Target: large ribosomal subunit protein uL24, from bacteria (possibly one domain of it): MKKIRKGDRVVILSGNDKGRSGEVIKVNPGESKALVRGINMVKRHQRQTQKQEAGIISKEAPIHLSNLAIADPKDGKPTRVGFRMNADGGKVRFAKRSGELIDG

Starting nanobody, numbered sequentially from its first residue: QVQLQESGGGLVQAGGSLRLSCAASGSISIPLLVGWYRQAPGKEREQVAGIFSDGFTRYADSVKGRFTISRDNDTVYLQMNSLKPEDTAVYYCAAIYISPDDPMGVDTYWGQGTQVTVSS

Every structure here was modelled and every binding outcome computed from the predicted interface; nothing was measured.

## Candidate 1: F52H

F52H on the binder: predicted binding down vs. the reference, which at this point was the starting nanobody. The loss was plain rather than extreme. Position 52 sits in CDR2, the second of the nanobody's three binding loops. There, the reference's Phe52 lay across target residues Arg9, Ser21, Ala71 and Gly76. His52 hydrogen-bonded to Ser21 and still packed against Gly76, but its contacts with Arg9 and Ala71 were gone. Histidine is smaller and more polar than phenylalanine, so one new hydrogen bond probably did not repay the lost nonpolar contact. Phe52 stayed in the reference.

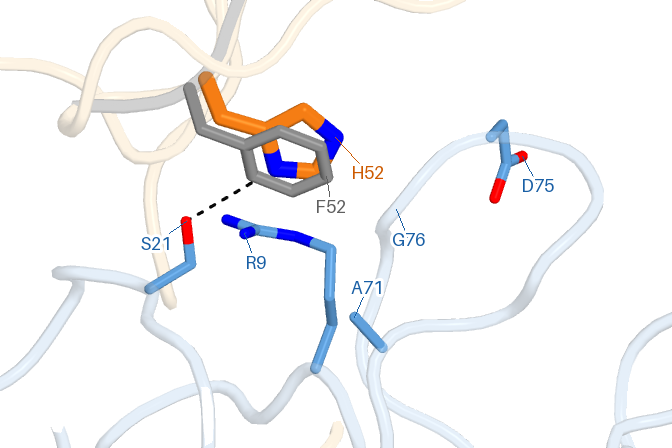
Close-up of F52H, with the old side chain in gray, the new one in orange and target residues Arg9, Ser21, Ala71, Asp75 and Gly76 in blue. Each close-up shows one of several predicted models, with close polar atoms joined by dashes; the text follows the consensus of the predictions, so the two can differ.

## Candidate 2: F52V

Relative to the reference, F52V made the predicted interaction with the target much weaker. This substitution replaced the same CDR2 phenylalanine, with its contacts to the target's Arg9, Ser21, Ala71 and Gly76. The model gave no placement of the variant that could be trusted, so Val52's own contacts cannot be described. Valine is nonpolar, as phenylalanine is, but it is much smaller and has no ring. It probably could not cover the same stretch of target surface. The reference was unchanged.

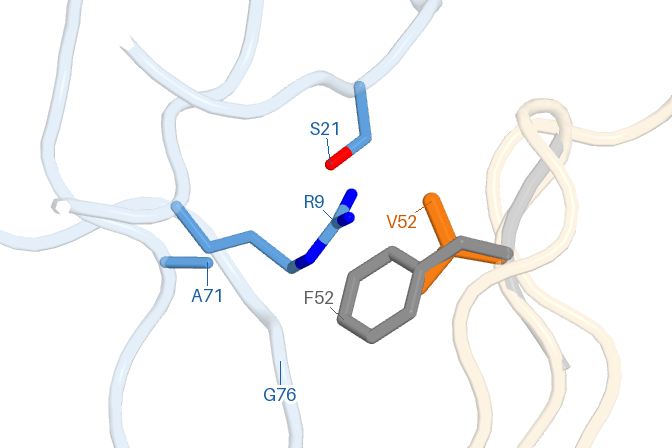
Close-up of F52V, the variant laid onto the earlier design's pose, with target residues Arg9, Ser21, Ala71 and Gly76.

## Candidate 3: D54T and F56D

Here is the call for D54T with F56D: predicted binding was far down. Both positions are in CDR2 and both met the target's Arg9. In the reference, Asp54 formed a salt bridge with it, while Phe56 packed against it. The variant's pose was too uncertain to show what Thr54 and Asp56 did instead. Threonine has no charge to offer Arg9, and aspartate has none of phenylalanine's aromatic surface, so either change may have hurt. Made together, they cannot be ranked against each other. Asp54 and Phe56 were both retained.

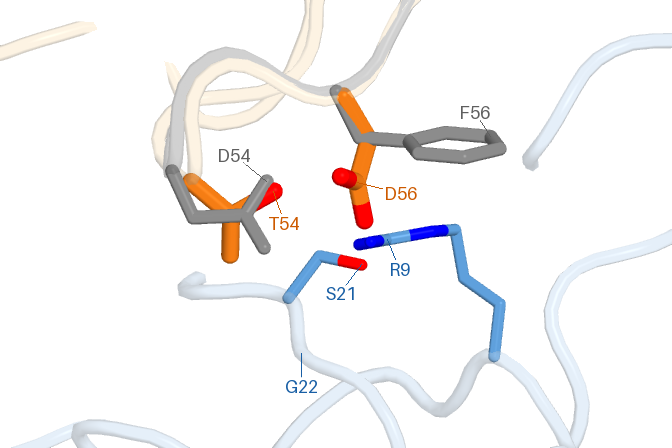
Close-up of D54T and F56D, the variant laid onto the earlier design's pose, with target residues Arg9, Ser21 and Gly22.

## Candidate 4: I98K

What happened to predicted binding with I98K is that it went down, by a wide margin. Position 98 is in CDR3, the third binding loop. Ile98 packed against Val11, Lys18, Gly19 and Pro78 of the target, a largely nonpolar setting with one positive charge at its edge. No reliable pose came back for Lys98. The likely problem is charge: lysine brought a positive group to a place where isoleucine had made nonpolar contacts and where the target already has a lysine. Ile98 was kept.

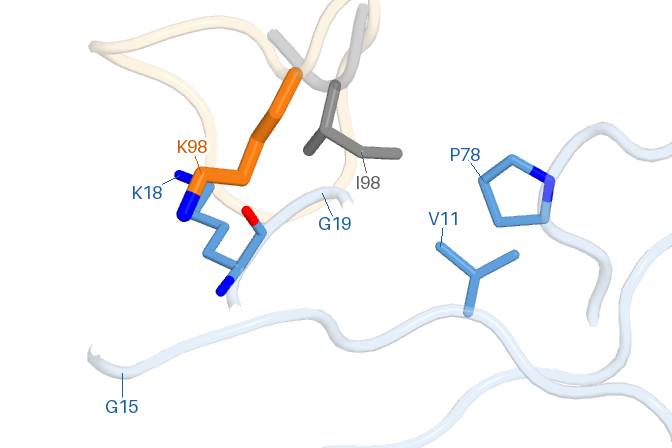
Close-up of I98K, the variant laid onto the earlier design's pose, with target residues Val11, Gly15, Lys18, Gly19 and Pro78.

## Candidate 5: L33G, S53R and T108I

L33G, S53R and T108I on the binder: predicted binding far down vs. the reference. The three substitutions fell in CDR1, CDR2 and CDR3 respectively. Leu33 had only light contact with the target's Asp75 and Gly76, and Thr108 only light contact with Lys77. Ser53 had the more definite role, a hydrogen bond from its side chain to the backbone of Ser21. The new contacts could not be read with any confidence. Arginine is far larger than serine and is charged, which makes S53R a reasonable suspect, but nothing here separates it from the other two. None of the three was carried forward.

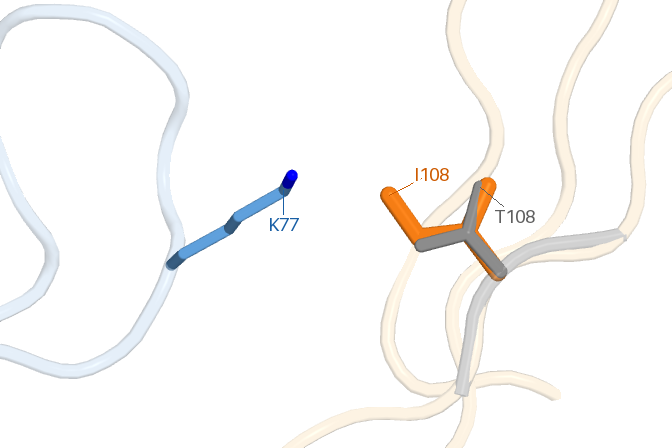
Close-up of T108I, the variant laid onto the earlier design's pose, with target residue Lys77.

## Candidate 6: S53Y

Relative to the reference, S53Y made the predicted interaction with the target much weaker. This substitution tested the CDR2 position on its own. Ser53 is small, and its side chain hydrogen-bonded to the backbone of the target's Ser21. What Tyr53 did in its place could not be established, because the modelled pose was not dependable. Tyrosine keeps a hydroxyl group but adds a large aromatic ring, and that bulk may not have fitted where serine had been. Ser53 remained.

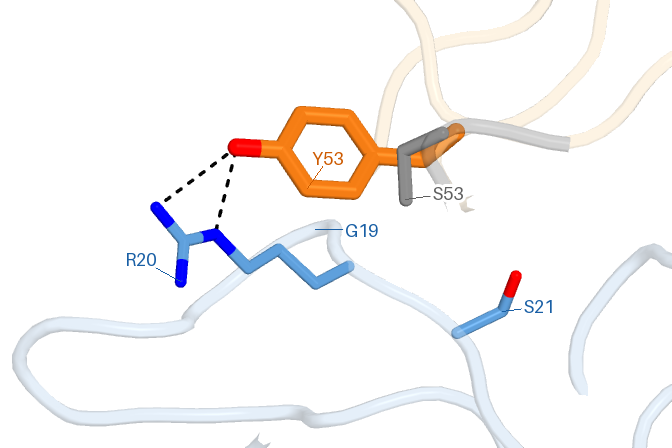
Close-up of S53Y, with target residues Gly19, Arg20 and Ser21.

## Candidate 7: D54I

Here is the call for D54I: predicted binding was far down. In CDR2 of the reference, Asp54 held the target's Arg9 through a salt bridge. The contacts of Ile54 were left unresolved. Even so, this single substitution tested the position directly: isoleucine is uncharged and cannot form a salt bridge, so Arg9 probably lost its charged partner. The reference kept Asp54.

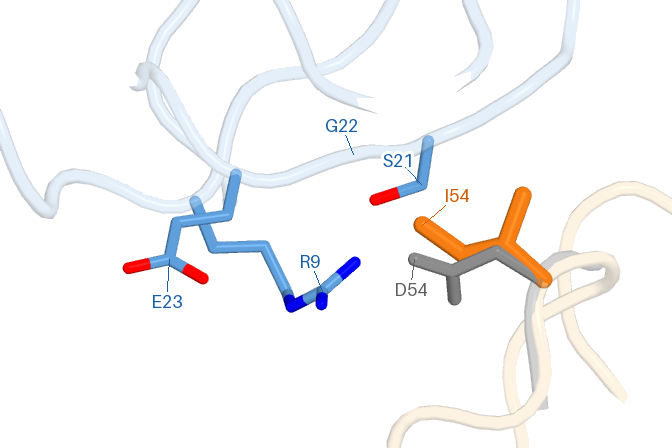
Close-up of D54I, the variant laid onto the earlier design's pose, with target residues Arg9, Ser21, Gly22 and Glu23.

## Candidate 8: L32Q

What happened to predicted binding with L32Q is that it went down, again by a wide margin. Position 32 is in CDR1, the first binding loop, where Leu32 packed against Val11 and Gly19 of the target. The variant had no settled pose, so any contacts made by Gln32 are unknown. Glutamine is about as long as leucine but ends in a polar group, which may have been a poor match for the nonpolar side chain of Val11. Leu32 stayed.

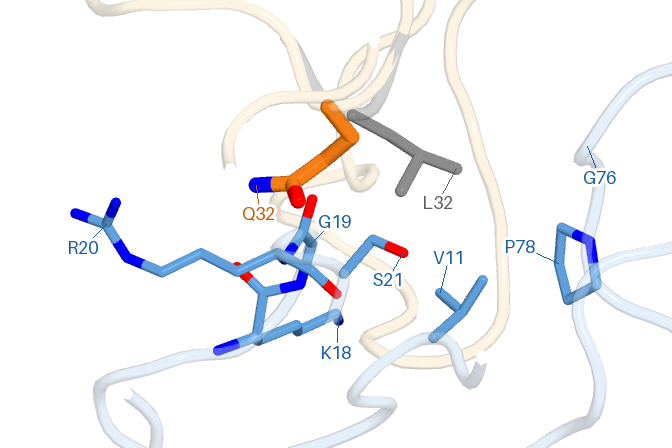
Close-up of L32Q, the variant laid onto the earlier design's pose, with target residues Val11, Lys18, Gly19, Arg20, Ser21, Gly76 and Pro78.

## Candidate 9: I98F

I98F on the binder: predicted binding far down vs. the reference. This returned to the CDR3 isoleucine that touched the target's Val11, Lys18, Gly19 and Pro78. Phe98 is nonpolar too, so lost greasiness is not an obvious explanation. The difference is size and shape: a flat aromatic ring may not have fitted the space isoleucine filled. That remains a guess, since the model did not place the variant convincingly. Ile98 was kept.

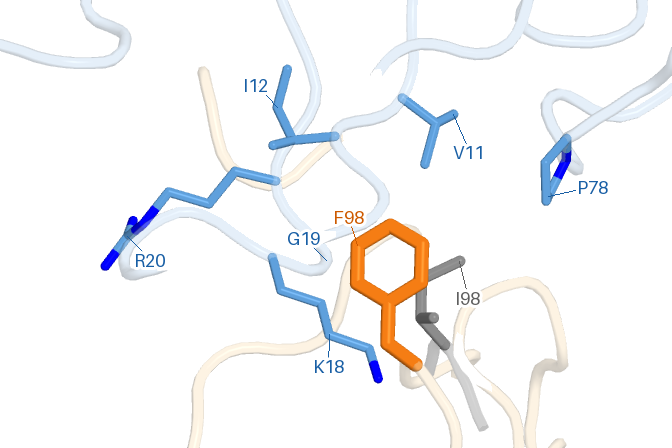
Close-up of I98F, the variant laid onto the earlier design's pose, with target residues Val11, Ile12, Lys18, Gly19, Arg20 and Pro78.

## Candidate 10: S53E

Relative to the reference, S53E made the predicted interaction with the target much weaker. The CDR2 serine, with its side-chain hydrogen bond to the backbone of the target's Ser21, gave way to a longer, negatively charged residue. No trustworthy set of contacts emerged for Glu53. The added length, the added charge or both may have been unwelcome, and this substitution could not tell them apart. Ser53 remained in the reference.

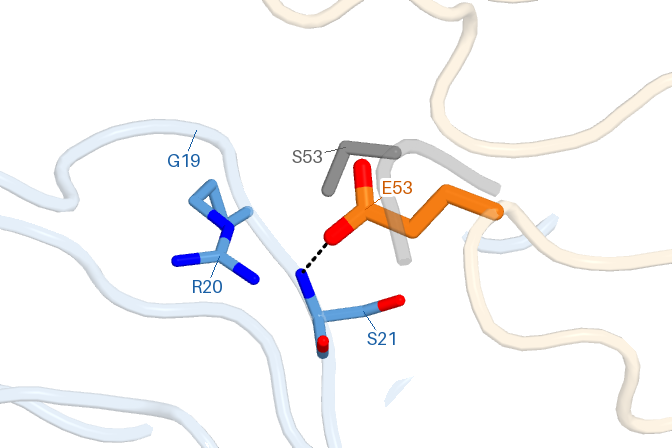
Close-up of S53E, with target residues Gly19, Arg20 and Ser21.

## Candidate 11: S53D

Here is the call for S53D: predicted binding was far down. The same hydrogen bond from Ser53 to the backbone of the target's Ser21 was at stake. Asp53 could not be placed reliably, so its fate is unknown. Aspartate is only modestly larger than serine, which makes its negative charge the likelier problem, perhaps because it sat directly beside Asp54 in the chain. Ser53 was retained.

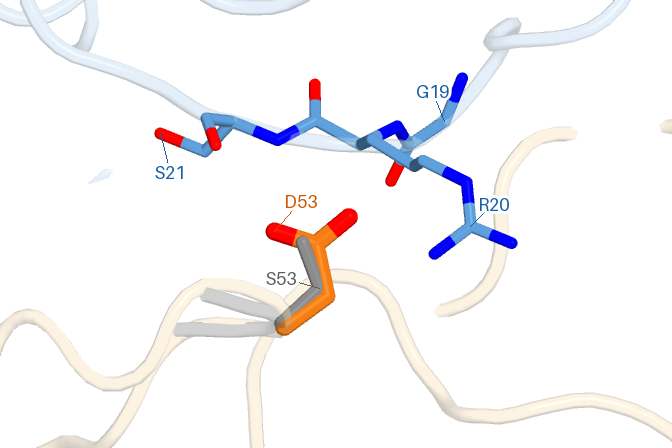
Close-up of S53D, the variant laid onto the earlier design's pose, with target residues Gly19, Arg20 and Ser21.

## Candidate 12: R58M

What happened to predicted binding with R58M is that it went up, by a clear step. Position 58 lies at the end of CDR2. Arg58 had used its side chain to hydrogen-bond to the backbone of the target's Pro73. Met58 gave up that bond and packed against Asp75 and Gly76 instead. Methionine is long, flexible and uncharged, so it probably gained more from this close packing than arginine had from its single hydrogen bond. R58M was carried forward, and the reference now had Met58.

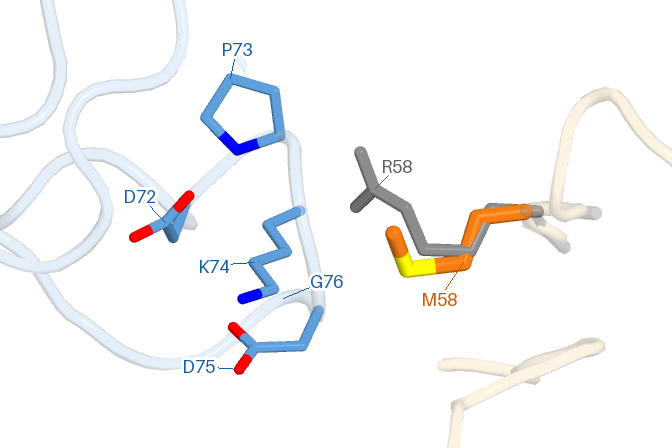
Close-up of R58M, with target residues Asp72, Pro73, Lys74, Asp75 and Gly76.

## Candidate 13: L32G, D54L and F56S

L32G, D54L and F56S on the binder: predicted binding far down vs. the reference. One substitution was in CDR1 and two were in CDR2. Leu32 had packed on the target's Val11 and Gly19, Asp54 had paired with Arg9 through a salt bridge, and Phe56 had packed on Arg9. The replacements' contacts could not be determined. All three removed something, whether nonpolar bulk, a negative charge or an aromatic ring. The loss of charge at 54 fits the earlier result with D54I, but the damage cannot be divided among the three. The reference stayed as it was, with Met58.

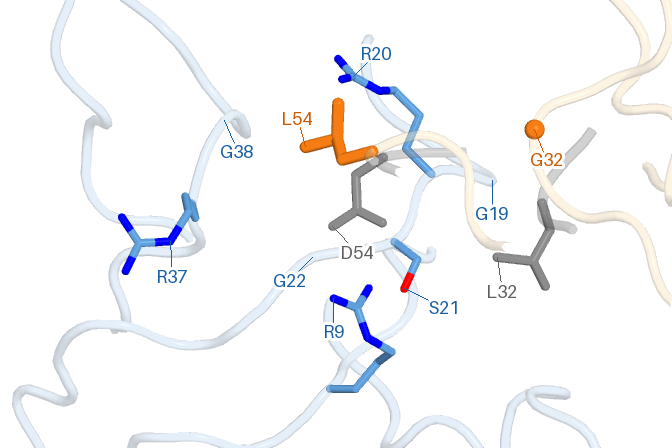
Close-up of L32G and D54L, the variant laid onto the earlier design's pose, with target residues Arg9, Gly19, Arg20, Ser21, Gly22, Arg37 and Gly38.

## Candidate 14: L32S and V106T

Relative to the reference, L32S with V106T made the predicted interaction with the target clearly stronger. In CDR1, Leu32 had packed on the target's Val11 and Gly19. Ser32 lost Val11 but stayed against Gly19 and hydrogen-bonded through its side chain to that residue's backbone. In CDR3, Thr106 kept the contacts Val106 had made with Lys77 and Pro78.

Other binder residues gained contacts too. Gln47, in the framework, hydrogen-bonded to the backbone of Asp75; Ile96 packed on Lys77; and the backbone of Ser99 hydrogen-bonded to Lys18. These gains may account for part of the improvement, but the two substitutions were not tested separately. Both were carried forward.

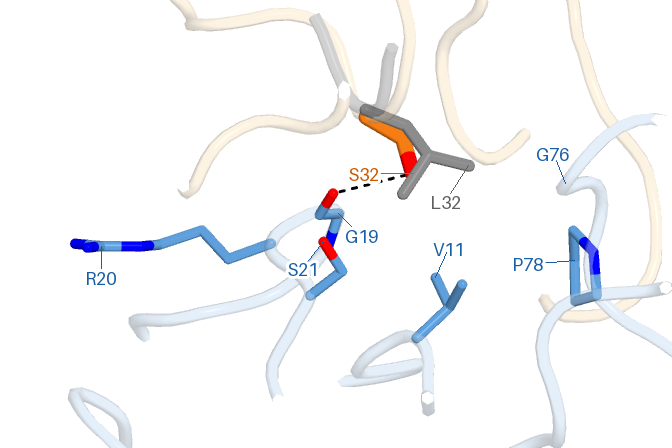
Close-up of L32S, with target residues Val11, Gly19, Arg20, Ser21, Gly76 and Pro78.

## Candidate 15: S32L, S53N and G105D

Here is the call for S32L, S53N and G105D together: predicted binding was clearly up. In CDR1, S32L restored the starting leucine, exchanging Ser32's contacts with the target's Gly19 for packing on Val11. In CDR2, Ser53 had bonded to the backbone of Ser21. Asn53 kept that bond, added others to the backbone of Gly19 and the side chain of Ser21, and packed on Arg20. In CDR3, neither Gly105 nor Asp105 had a steady contact with the target.

Some contacts disappeared: Ile98 no longer packed on Lys18, and the backbone of Ser99 lost its hydrogen bond to the same lysine. Asparagine's uncharged polar side chain plausibly helped through its extra hydrogen bonds, though the three changes were never separated. All three entered the reference.

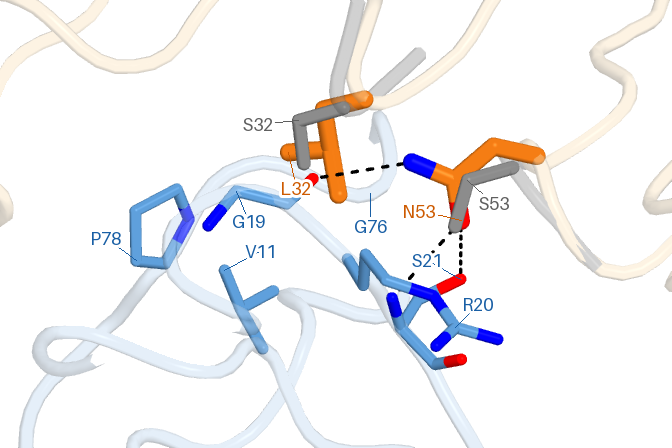
Close-up of S32L and S53N, with target residues Val11, Gly19, Arg20, Ser21, Gly76 and Pro78.

## Candidate 16: T106S

What happened to predicted binding with T106S is that it stayed put. In CDR3, Thr106 had packed on the target's Lys77 and Pro78, while Ser106 touched only Lys77. Nearby, Ile98 regained Lys18 but lost Val11. Serine lacks threonine's methyl group, which may explain the lost contact with Pro78, yet the prediction showed no net cost. The substitution was not carried forward, and Thr106 stayed.

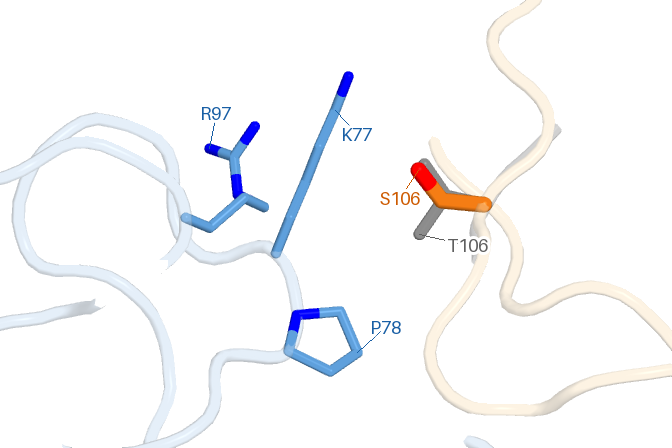
Close-up of T106S, with target residues Lys77, Pro78 and Arg97.

## Final design

The best design was candidate 15, predicted to bind far better than the starting nanobody. It differed from the start by S53N, R58M, G105D and V106T, with Leu32 back in place.

Final nanobody: QVQLQESGGGLVQAGGSLRLSCAASGSISIPLLVGWYRQAPGKEREQVAGIFNDGFTMYADSVKGRFTISRDNDTVYLQMNSLKPEDTAVYYCAAIYISPDDPMDTDTYWGQGTQVTVSS

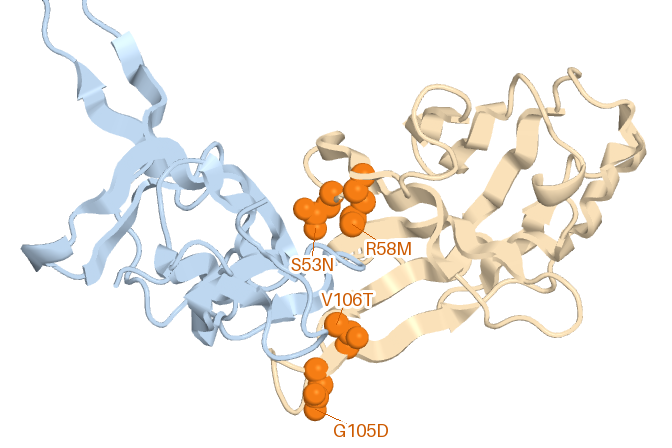
The whole final complex, with the target in pale blue, the binder in pale orange and the side chains that differ from the start as orange spheres.

## What this target wants from a binder

The predictions favored a nonpolar, well-fitted surface with a few precisely placed polar groups. At binder position 52, phenylalanine did best, covering the target's Arg9, Ser21, Ala71 and Gly76; histidine cost binding and valine cost much more. At 98, isoleucine was preferred next to Val11, Gly19 and Pro78, and both a charged lysine and a bulkier phenylalanine were heavily penalized.

Arg9 called for a negative charge at 54. Replacing that aspartate with isoleucine alone was very costly, and threonine and leucine also failed, though in combinations. Phe56 packed on the same arginine, but it was only ever changed alongside other residues, so its own weight is uncertain.

Position 53 favored a small, uncharged polar side chain. Serine worked, and asparagine made more hydrogen bonds within an improved combination. Tyrosine, glutamate and aspartate each failed alone, and arginine failed in a combination. At 58, methionine packing near Asp75 was favored over arginine, one of the clearest lessons because it was tested alone.

Position 32 was less strict than it first appeared. Leucine and serine both featured in improved designs, while glutamine failed alone and glycine failed in a combination. At 106, threonine and serine were predicted to be about equal. The effect of Asp105 remains open. Met104 packed on Leu13, Ala69, Pro78, Thr79 and Arg80 but was never varied, so its importance is suggested only by its contacts.

For a new binder, the predictions favor keeping the aromatic residue at 52, the acid at 54 and the isoleucine at 98, and avoiding bulk or charge at 53.